Designing a minibinder against a phage major tail protein

The target is a major tail protein of the TP901-1 phage family, from Bacillales, and the sequence used here may cover just one domain. Proteins of this kind build the tube of a phage's tail.

Target sequence: MALEYTGSDIIYLVSIPGTDGETYVRPFNQTDGTTSVEADDIELETKDKSETNYGKVSQTVSFGGIMTTGDEAFPYMLNALRKKQYVSITELDMKTKKGEKGVYKLNSFERDNGVGDNVSLSVEAALSGEVTEVTLTDVPEGAPANKADETPDTPAA

The binding site combines several strands, the loops that adjoin them and one face of a helix. The binder is a helical miniprotein of 90 residues.

Starting binder sequence: SEEEEKKEAKINFSYLENMVDYLEDQAEEVVNEDNKEAVETIEKKIEEVKEKIKEAIKKKDFRLARLLMRLLDALISEFYKLIQLIKENQ

Backbone model:
Amino acid sequence: MALEYTGSDIIYLVSIPGTDGETYVRPFNQTDGTTSVEADDIELETKDKSETNYGKVSQTVSFGGIMTTGDEAFPYMLNALRKKQYVSITELDMKTKKGEKGVYKLNSFERDNGVGDNVSLSVEAALSGEVTEVTLTDVPEGAPANKADETPDTPAA
Amino acid sequence: SEEEEKKEAKINFSYLENMVDYLEDQAEEVVNEDNKEAVETIEKKIEEVKEKIKEAIKKKDFRLARLLMRLLDALISEFYKLIQLIKENQ
Repeated sequence: MALEYTGSDIIYLVSIPGTDGETYVRPFNQTDGTTSVEADDIELETKDKSETNYGKVSQTVSFGGIMTTGDEAFPYMLNALRKKQYVSITELDMKTKKGEKGVYKLNSFERDNGVGDNVSLSVEAALSGEVTEVTLTDVPEGAPANKADETPDTPAA
Repeated sequence: SEEEEKKEAKINFSYLENMVDYLEDQAEEVVNEDNKEAVETIEKKIEEVKEKIKEAIKKKDFRLARLLMRLLDALISEFYKLIQLIKENQ
């Protein structure tokens, strides 16, 4: 096992309904992803002193994938955005199986359907509140199972 | 603070509402005369709990809202199981 991380060692999961409340699903054929954490400045400028302090801290995630039959995650997020509802997204470290789970507001969903190309999908979302640490026992599959009748997953609507 | 608790409760409720909406969309694809009553029964229970959550948040009773959201989570699990059973029989 390499000590260094590669892009395939960090994935994003989406929470959807499942047998025990929620289940983590892995968007099929994920491509690039980014988590960005930024802080605003609060500046105090008076005749006596000049100071810069931490303002609001914000976190966003963005990630993409290739539109794939059977994927539940991207359709779930698109539906949430259209209905102005929140989703839970987890950034998972696949080496440790530890993730940062948060509730996100979707900012955008893009579907690029050029003729002759795979259809690519992308989402951007802003964290509401704080992340919490979770640890998974099993990492969800990133592609459809070859045995169609052995599945907790549901085909995309 | 009370305003932070209200915001948190609304966001968590919205998250659960999206799960319900997803299941209702799934149910529409599989509902027929044989399973209609069972589906409508669980959907009615869910709507009743959703209204109670809205009222609890409005009254700033966040402990009650959290308890009701745990109940809603259990109903979501029940609804999911019902939908899977229906799909297996079709």

At the outset, the binder's first helix lies across target strand residues S15 to P17, the stretch from Q85 to S88, and the helix bearing Y76 and K83. Its third helix meets the target loop around T19. Each round makes one substitution in the parent sequence, meaning the best design so far. All structures and effects described here come from computation, and none was measured in an experiment.

1. Predicted binding by the E17Q variant resembles that of the parent sequence. On the binder's first helix, E17 only grazes target Q85, and glutamine does the same. The negative charge seems to matter little at this peripheral spot, and the parent is unchanged.

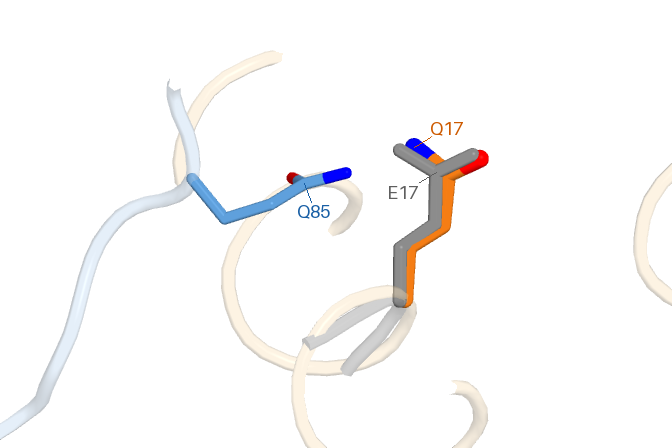
E17Q beside target Q85, with the old side chain in gray, the new one in orange and target residues in blue. Only one of the repeated predictions is pictured each time, with dashes for its possible hydrogen bonds; the text goes by what most predictions agree on, which may be fewer bonds.

2. With D73K, modelled binding improves. The aspartate on the binder's third helix hardly reaches target G21, whereas lysine lies against G21 and E22 and forms a salt bridge with the latter. Binder I76 also settles against G21. A longer, positive side chain plausibly suits this acidic stretch of the target, and D73K is carried forward.

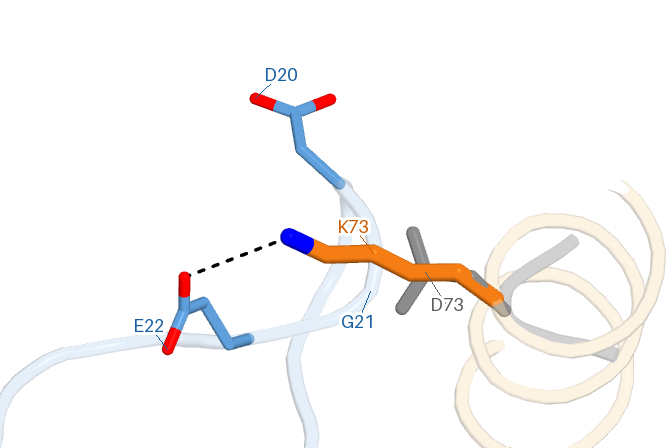
D73K with target D20, G21 and E22.

3. For the Y80F variant, we'd expect binding on par with the parent's. Either ring on the third helix covers target P17, G18 and T19, suggesting that the hydroxyl is dispensable. Elsewhere, binder D21 loses its salt bridge to target K83 at no evident cost. The parent keeps Y80.

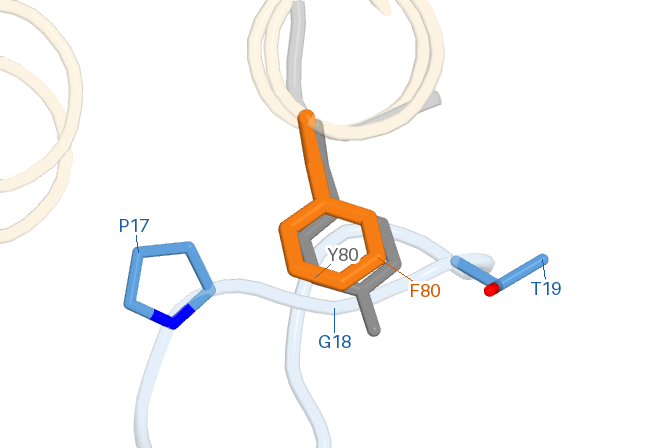
Y80F with target P17, G18 and T19.

4. Computed binding by the I76P variant trails that of the parent sequence. Isoleucine rests against target G21, but proline finds no lasting contact. Binder M19 also loses touch with target S15 and I16, and binder D21 loses its bridge to target K83. Proline lacks the backbone hydrogen a helix needs, so it may distort the third helix and shift the wider interface. I76 stays.

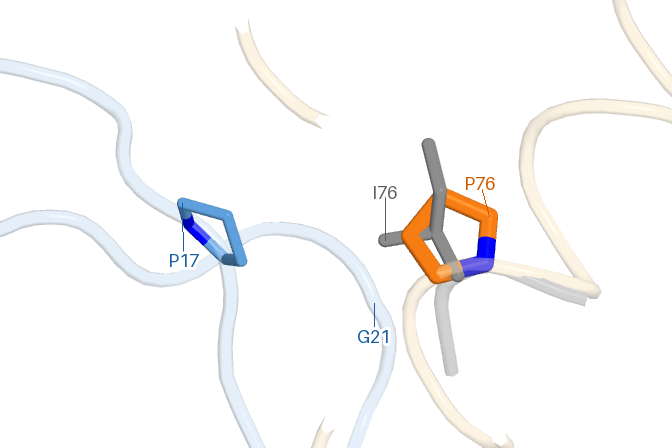
I76P with target P17 and G21.

5. With M19T, predicted binding weakens sharply. Methionine reaches from the first helix to nestle among target S15, I16, P17 and E22. The threonine variant cannot be placed reliably on the target, so its contacts are unknown. A short, polar side chain probably cannot fill the same space, and M19 is retained.

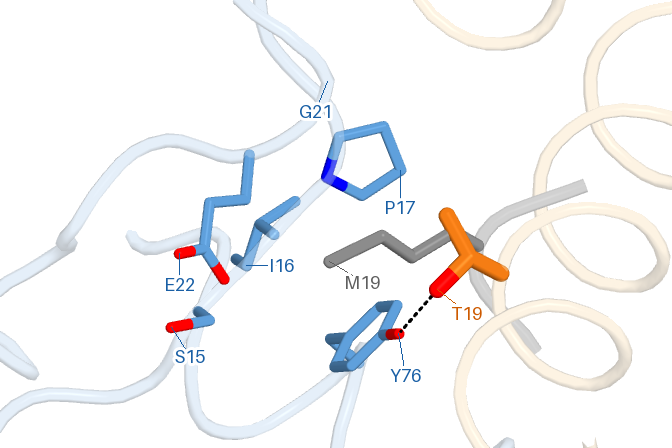
M19T with target residues including S15, I16, P17 and E22.

6. For the D25N variant, we'd expect binding to match the parent's. Binder D25 forms a salt bridge with target K83, while the neutral asparagine only brushes N79 and K83. That bridge appears to contribute little, as is common for charge pairs exposed to water. The substitution is not kept.

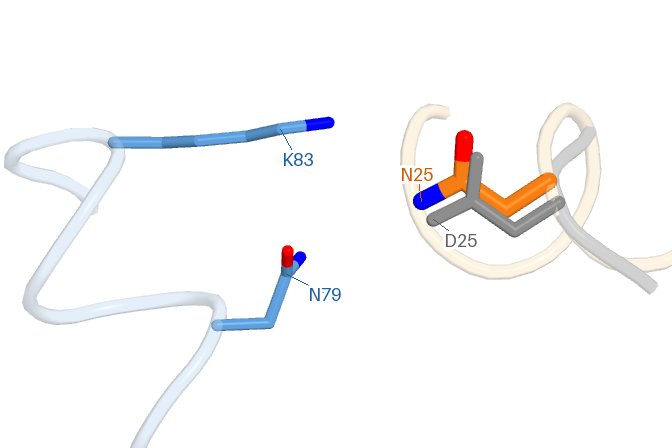
D25N with target N79 and K83.

7. Modelled binding by the S77Y variant falls short of the parent's. Binder S77 hydrogen-bonds to the backbone of target T19. Tyrosine leans on T19 and D20 without that bond, while binder K73 loses contact with target G21 and binder K81 with target T19. The large ring may hold the third helix away from the loop, and serine remains.

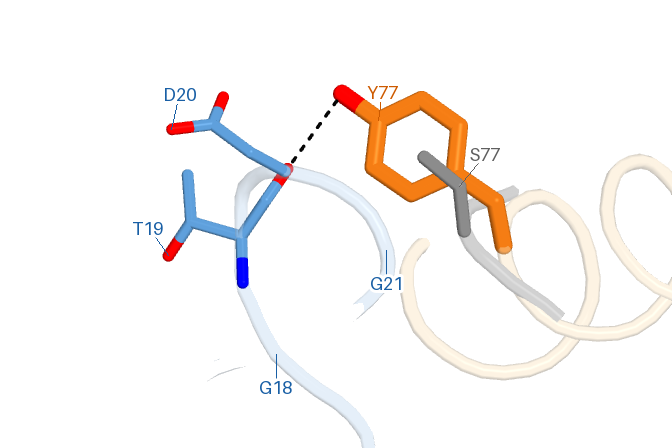
S77Y with the target loop from G18 to G21.

8. With M19V, binding is predicted to drop steeply. As in round 5, methionine's fit against target S15 to P17 and E22 gives way to a complex with no dependable arrangement. Valine is nonpolar, so threonine's polarity alone cannot explain both results. Both replacements are short and branch near the backbone, which points to lost reach or a less stable helix. M19 stays.

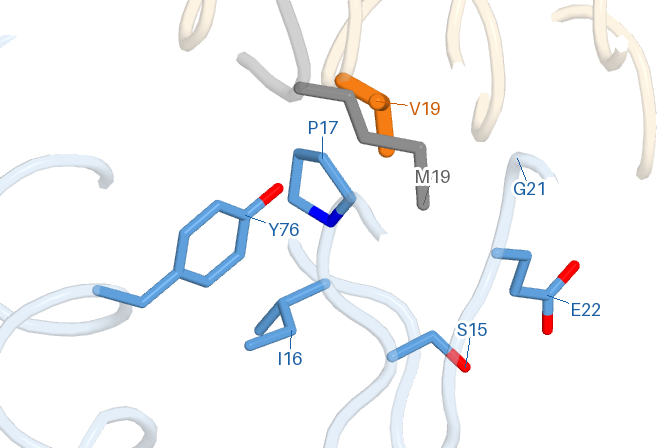
M19V with target residues including S15, I16, P17 and E22.

9. For the I11A variant, we'd expect binding to be much stronger than the parent's. On the first helix, isoleucine touches target Y86, V103 and S128. Alanine keeps only Y86, but binder Y15, one turn along, gains contact with Y86 and V103. Removing bulk may let that ring seat more closely on the target. I11A joins D73K in the parent sequence.

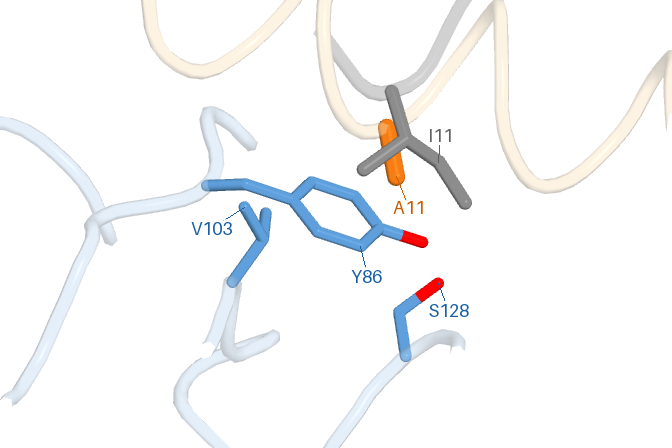
I11A with target Y86, V103 and S128.

10. Computed binding by the E17R variant is similar to the parent's. Arginine turns glutamate's glancing contact with target Q85 into a hydrogen bond, and binder I76 picks up target P17. These additions bring no clear benefit, perhaps because fixing a flexible arginine in place has its own cost. The parent keeps E17.

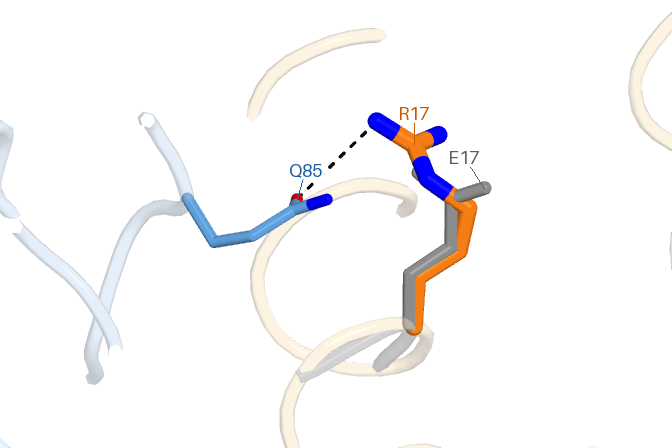
E17R with target Q85.

11. With Y80D, modelled binding weakens. Where tyrosine spans target P17, G18 and T19, aspartate reaches only G18, and binder Y22 also loses its hydrogen bond to target E72. Since phenylalanine is tolerated in round 3, the loop seems to favor a broad ring over a small charged group. Y80 is retained.

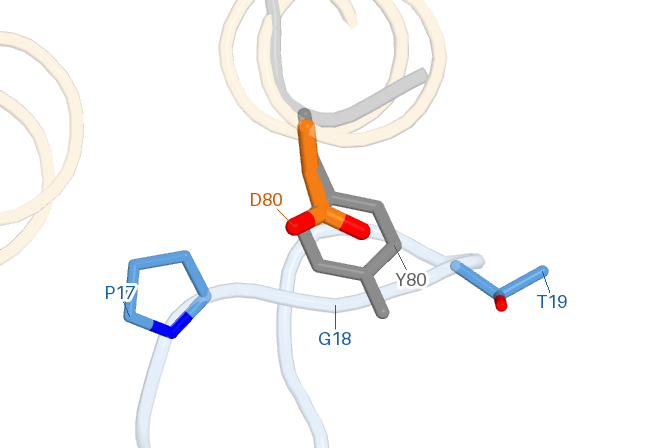
Y80D with target P17, G18 and T19.

12. For the D25L variant, we'd expect binding level with the parent's. In the current parent, binder D25 only skims target K83, and leucine makes no persistent contact at all. Together with round 6, this suggests that position 25 bears little of the load. The parent is unchanged.

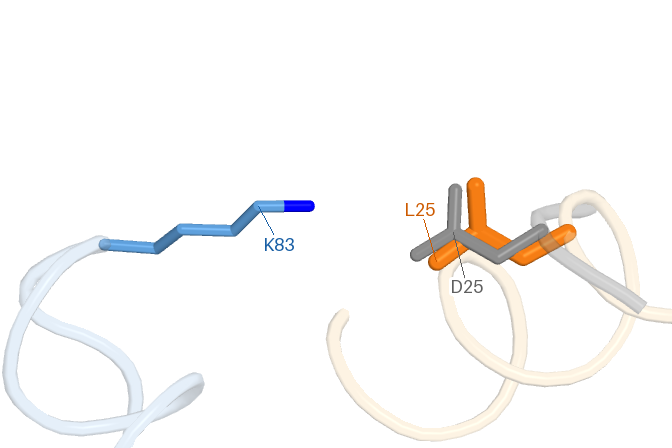
D25L with target K83.

13. Predicted binding by the Y22M variant resembles that of the parent sequence. Methionine preserves this first-helix position's packing against target P17 and Y76 but gives up the hydrogen bond to target E72. Nonpolar coverage is probably the useful part of tyrosine's role here. With no clear gain, Y22 stays.

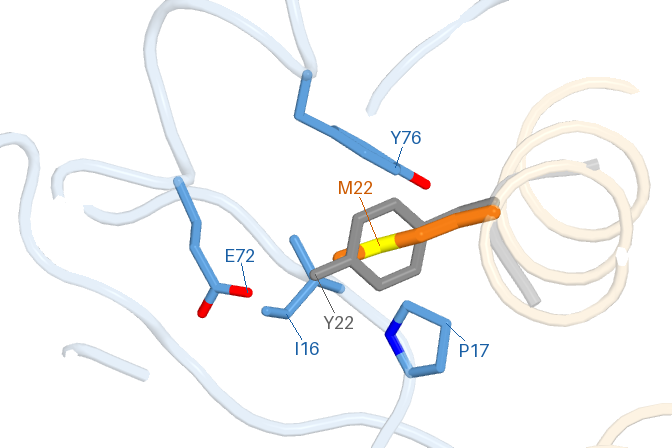
Y22M with target I16, P17, E72 and Y76.

14. With D21S, computed binding holds steady. The salt bridge from binder D21 to target K83 becomes a hydrogen bond from serine to the same lysine. A neutral polar partner seems to serve about as well as a charged one, and the parent keeps D21.

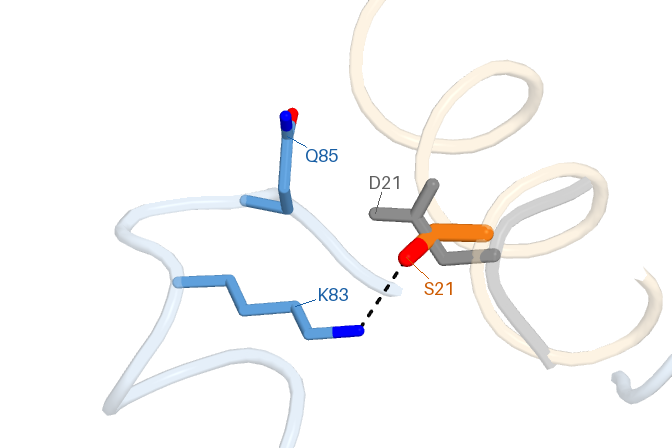
D21S with target K83 and Q85.

15. For the N18F variant, we'd expect binding to be stronger than the parent's. Binder N18 hydrogen-bonds to target Y76 and touches A80 and Q85. Phenylalanine forfeits the bond but lies against target Y76, N79, A80 and Q85. Burying more of the target helix apparently outweighs both that loss and the loss of the hydrogen bond from binder Y22 to target E72. N18F is carried forward.

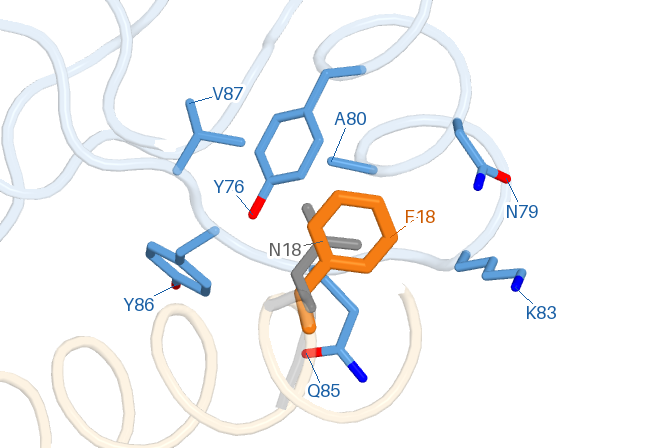
N18F with target residues including Y76, N79, A80 and Q85.

16. Modelled binding by the Y15F variant is close to the parent's. The binder's ring still sits against target Y86, V87, S88 and V103, and it adds target S15 while losing the hydrogen bond to target E22. The ring likely matters more than its hydroxyl, although the gain and loss may simply cancel. Y15 remains.

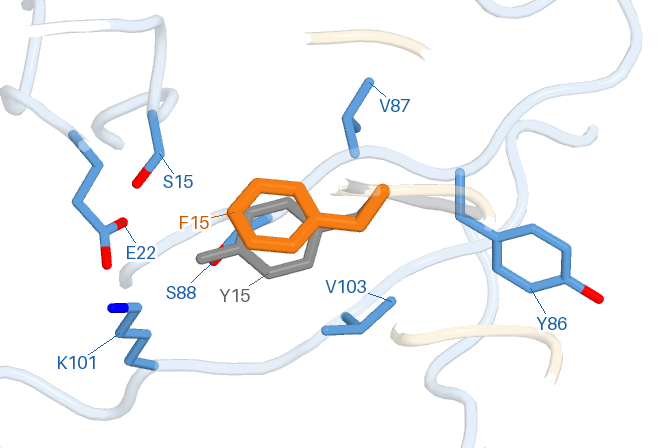
Y15F with target residues including S15, E22, Y86, V87, S88 and V103.

17. With L23F, predicted binding weakens. Both side chains contact target P17, and binder I76 now does too. However, binder M19 loses target S15 and binder K73 loses target G21. The bulkier ring may nudge both helices out of their better fit, and L23 is kept.

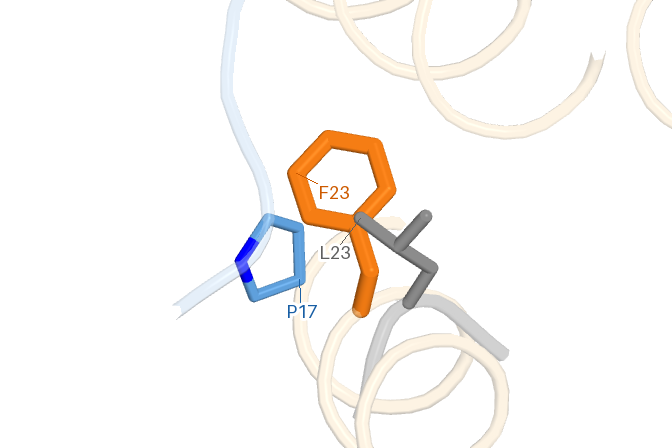
L23F with target P17.

The best design is the one from round 15, which combines I11A, N18F and D73K. It is predicted to bind far better than the starting design, and its interface is modelled with confidence.

Final binder sequence: SEEEEKKEAKANFSYLEFMVDYLEDQAEEVVNEDNKEAVETIEKKIEEVKEKIKEAIKKKDFRLARLLMRLLKALISEFYKLIQLIKENQ

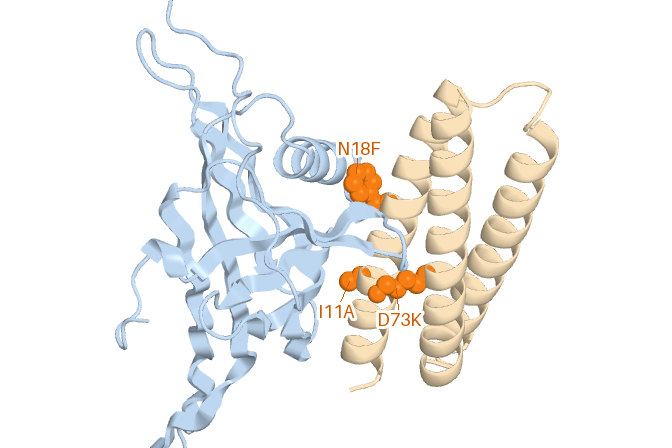
The final complex, with the target in pale blue, the binder in pale orange and the side chains from I11A, N18F and D73K as orange spheres.

The predictions favor a binder whose first helix presents a closely fitted, largely nonpolar face. At its center, M19 supplies a long, flexible side chain for target S15 to P17. An aromatic ring at binder position 15 covers target Y86 to S88 and V103, apparently helped by a small residue at position 11. Phenylalanine at binder position 18 suits the target helix around Y76 and A80, while tyrosine or methionine at position 22 covers target P17 and Y76.

On the third helix, the predictions favor lysine at position 73 opposite target E22, a small hydrogen-bonding residue at 77 for the backbone of target T19, and an aromatic ring at 80 over target P17 to T19. Binder positions 17, 21 and 25 tolerate the substitutions tried, with no clear gain. The changes to avoid in the binder are short branched residues at 19, proline at 76, bulky rings at 23 or 77, and a small acidic residue at 80.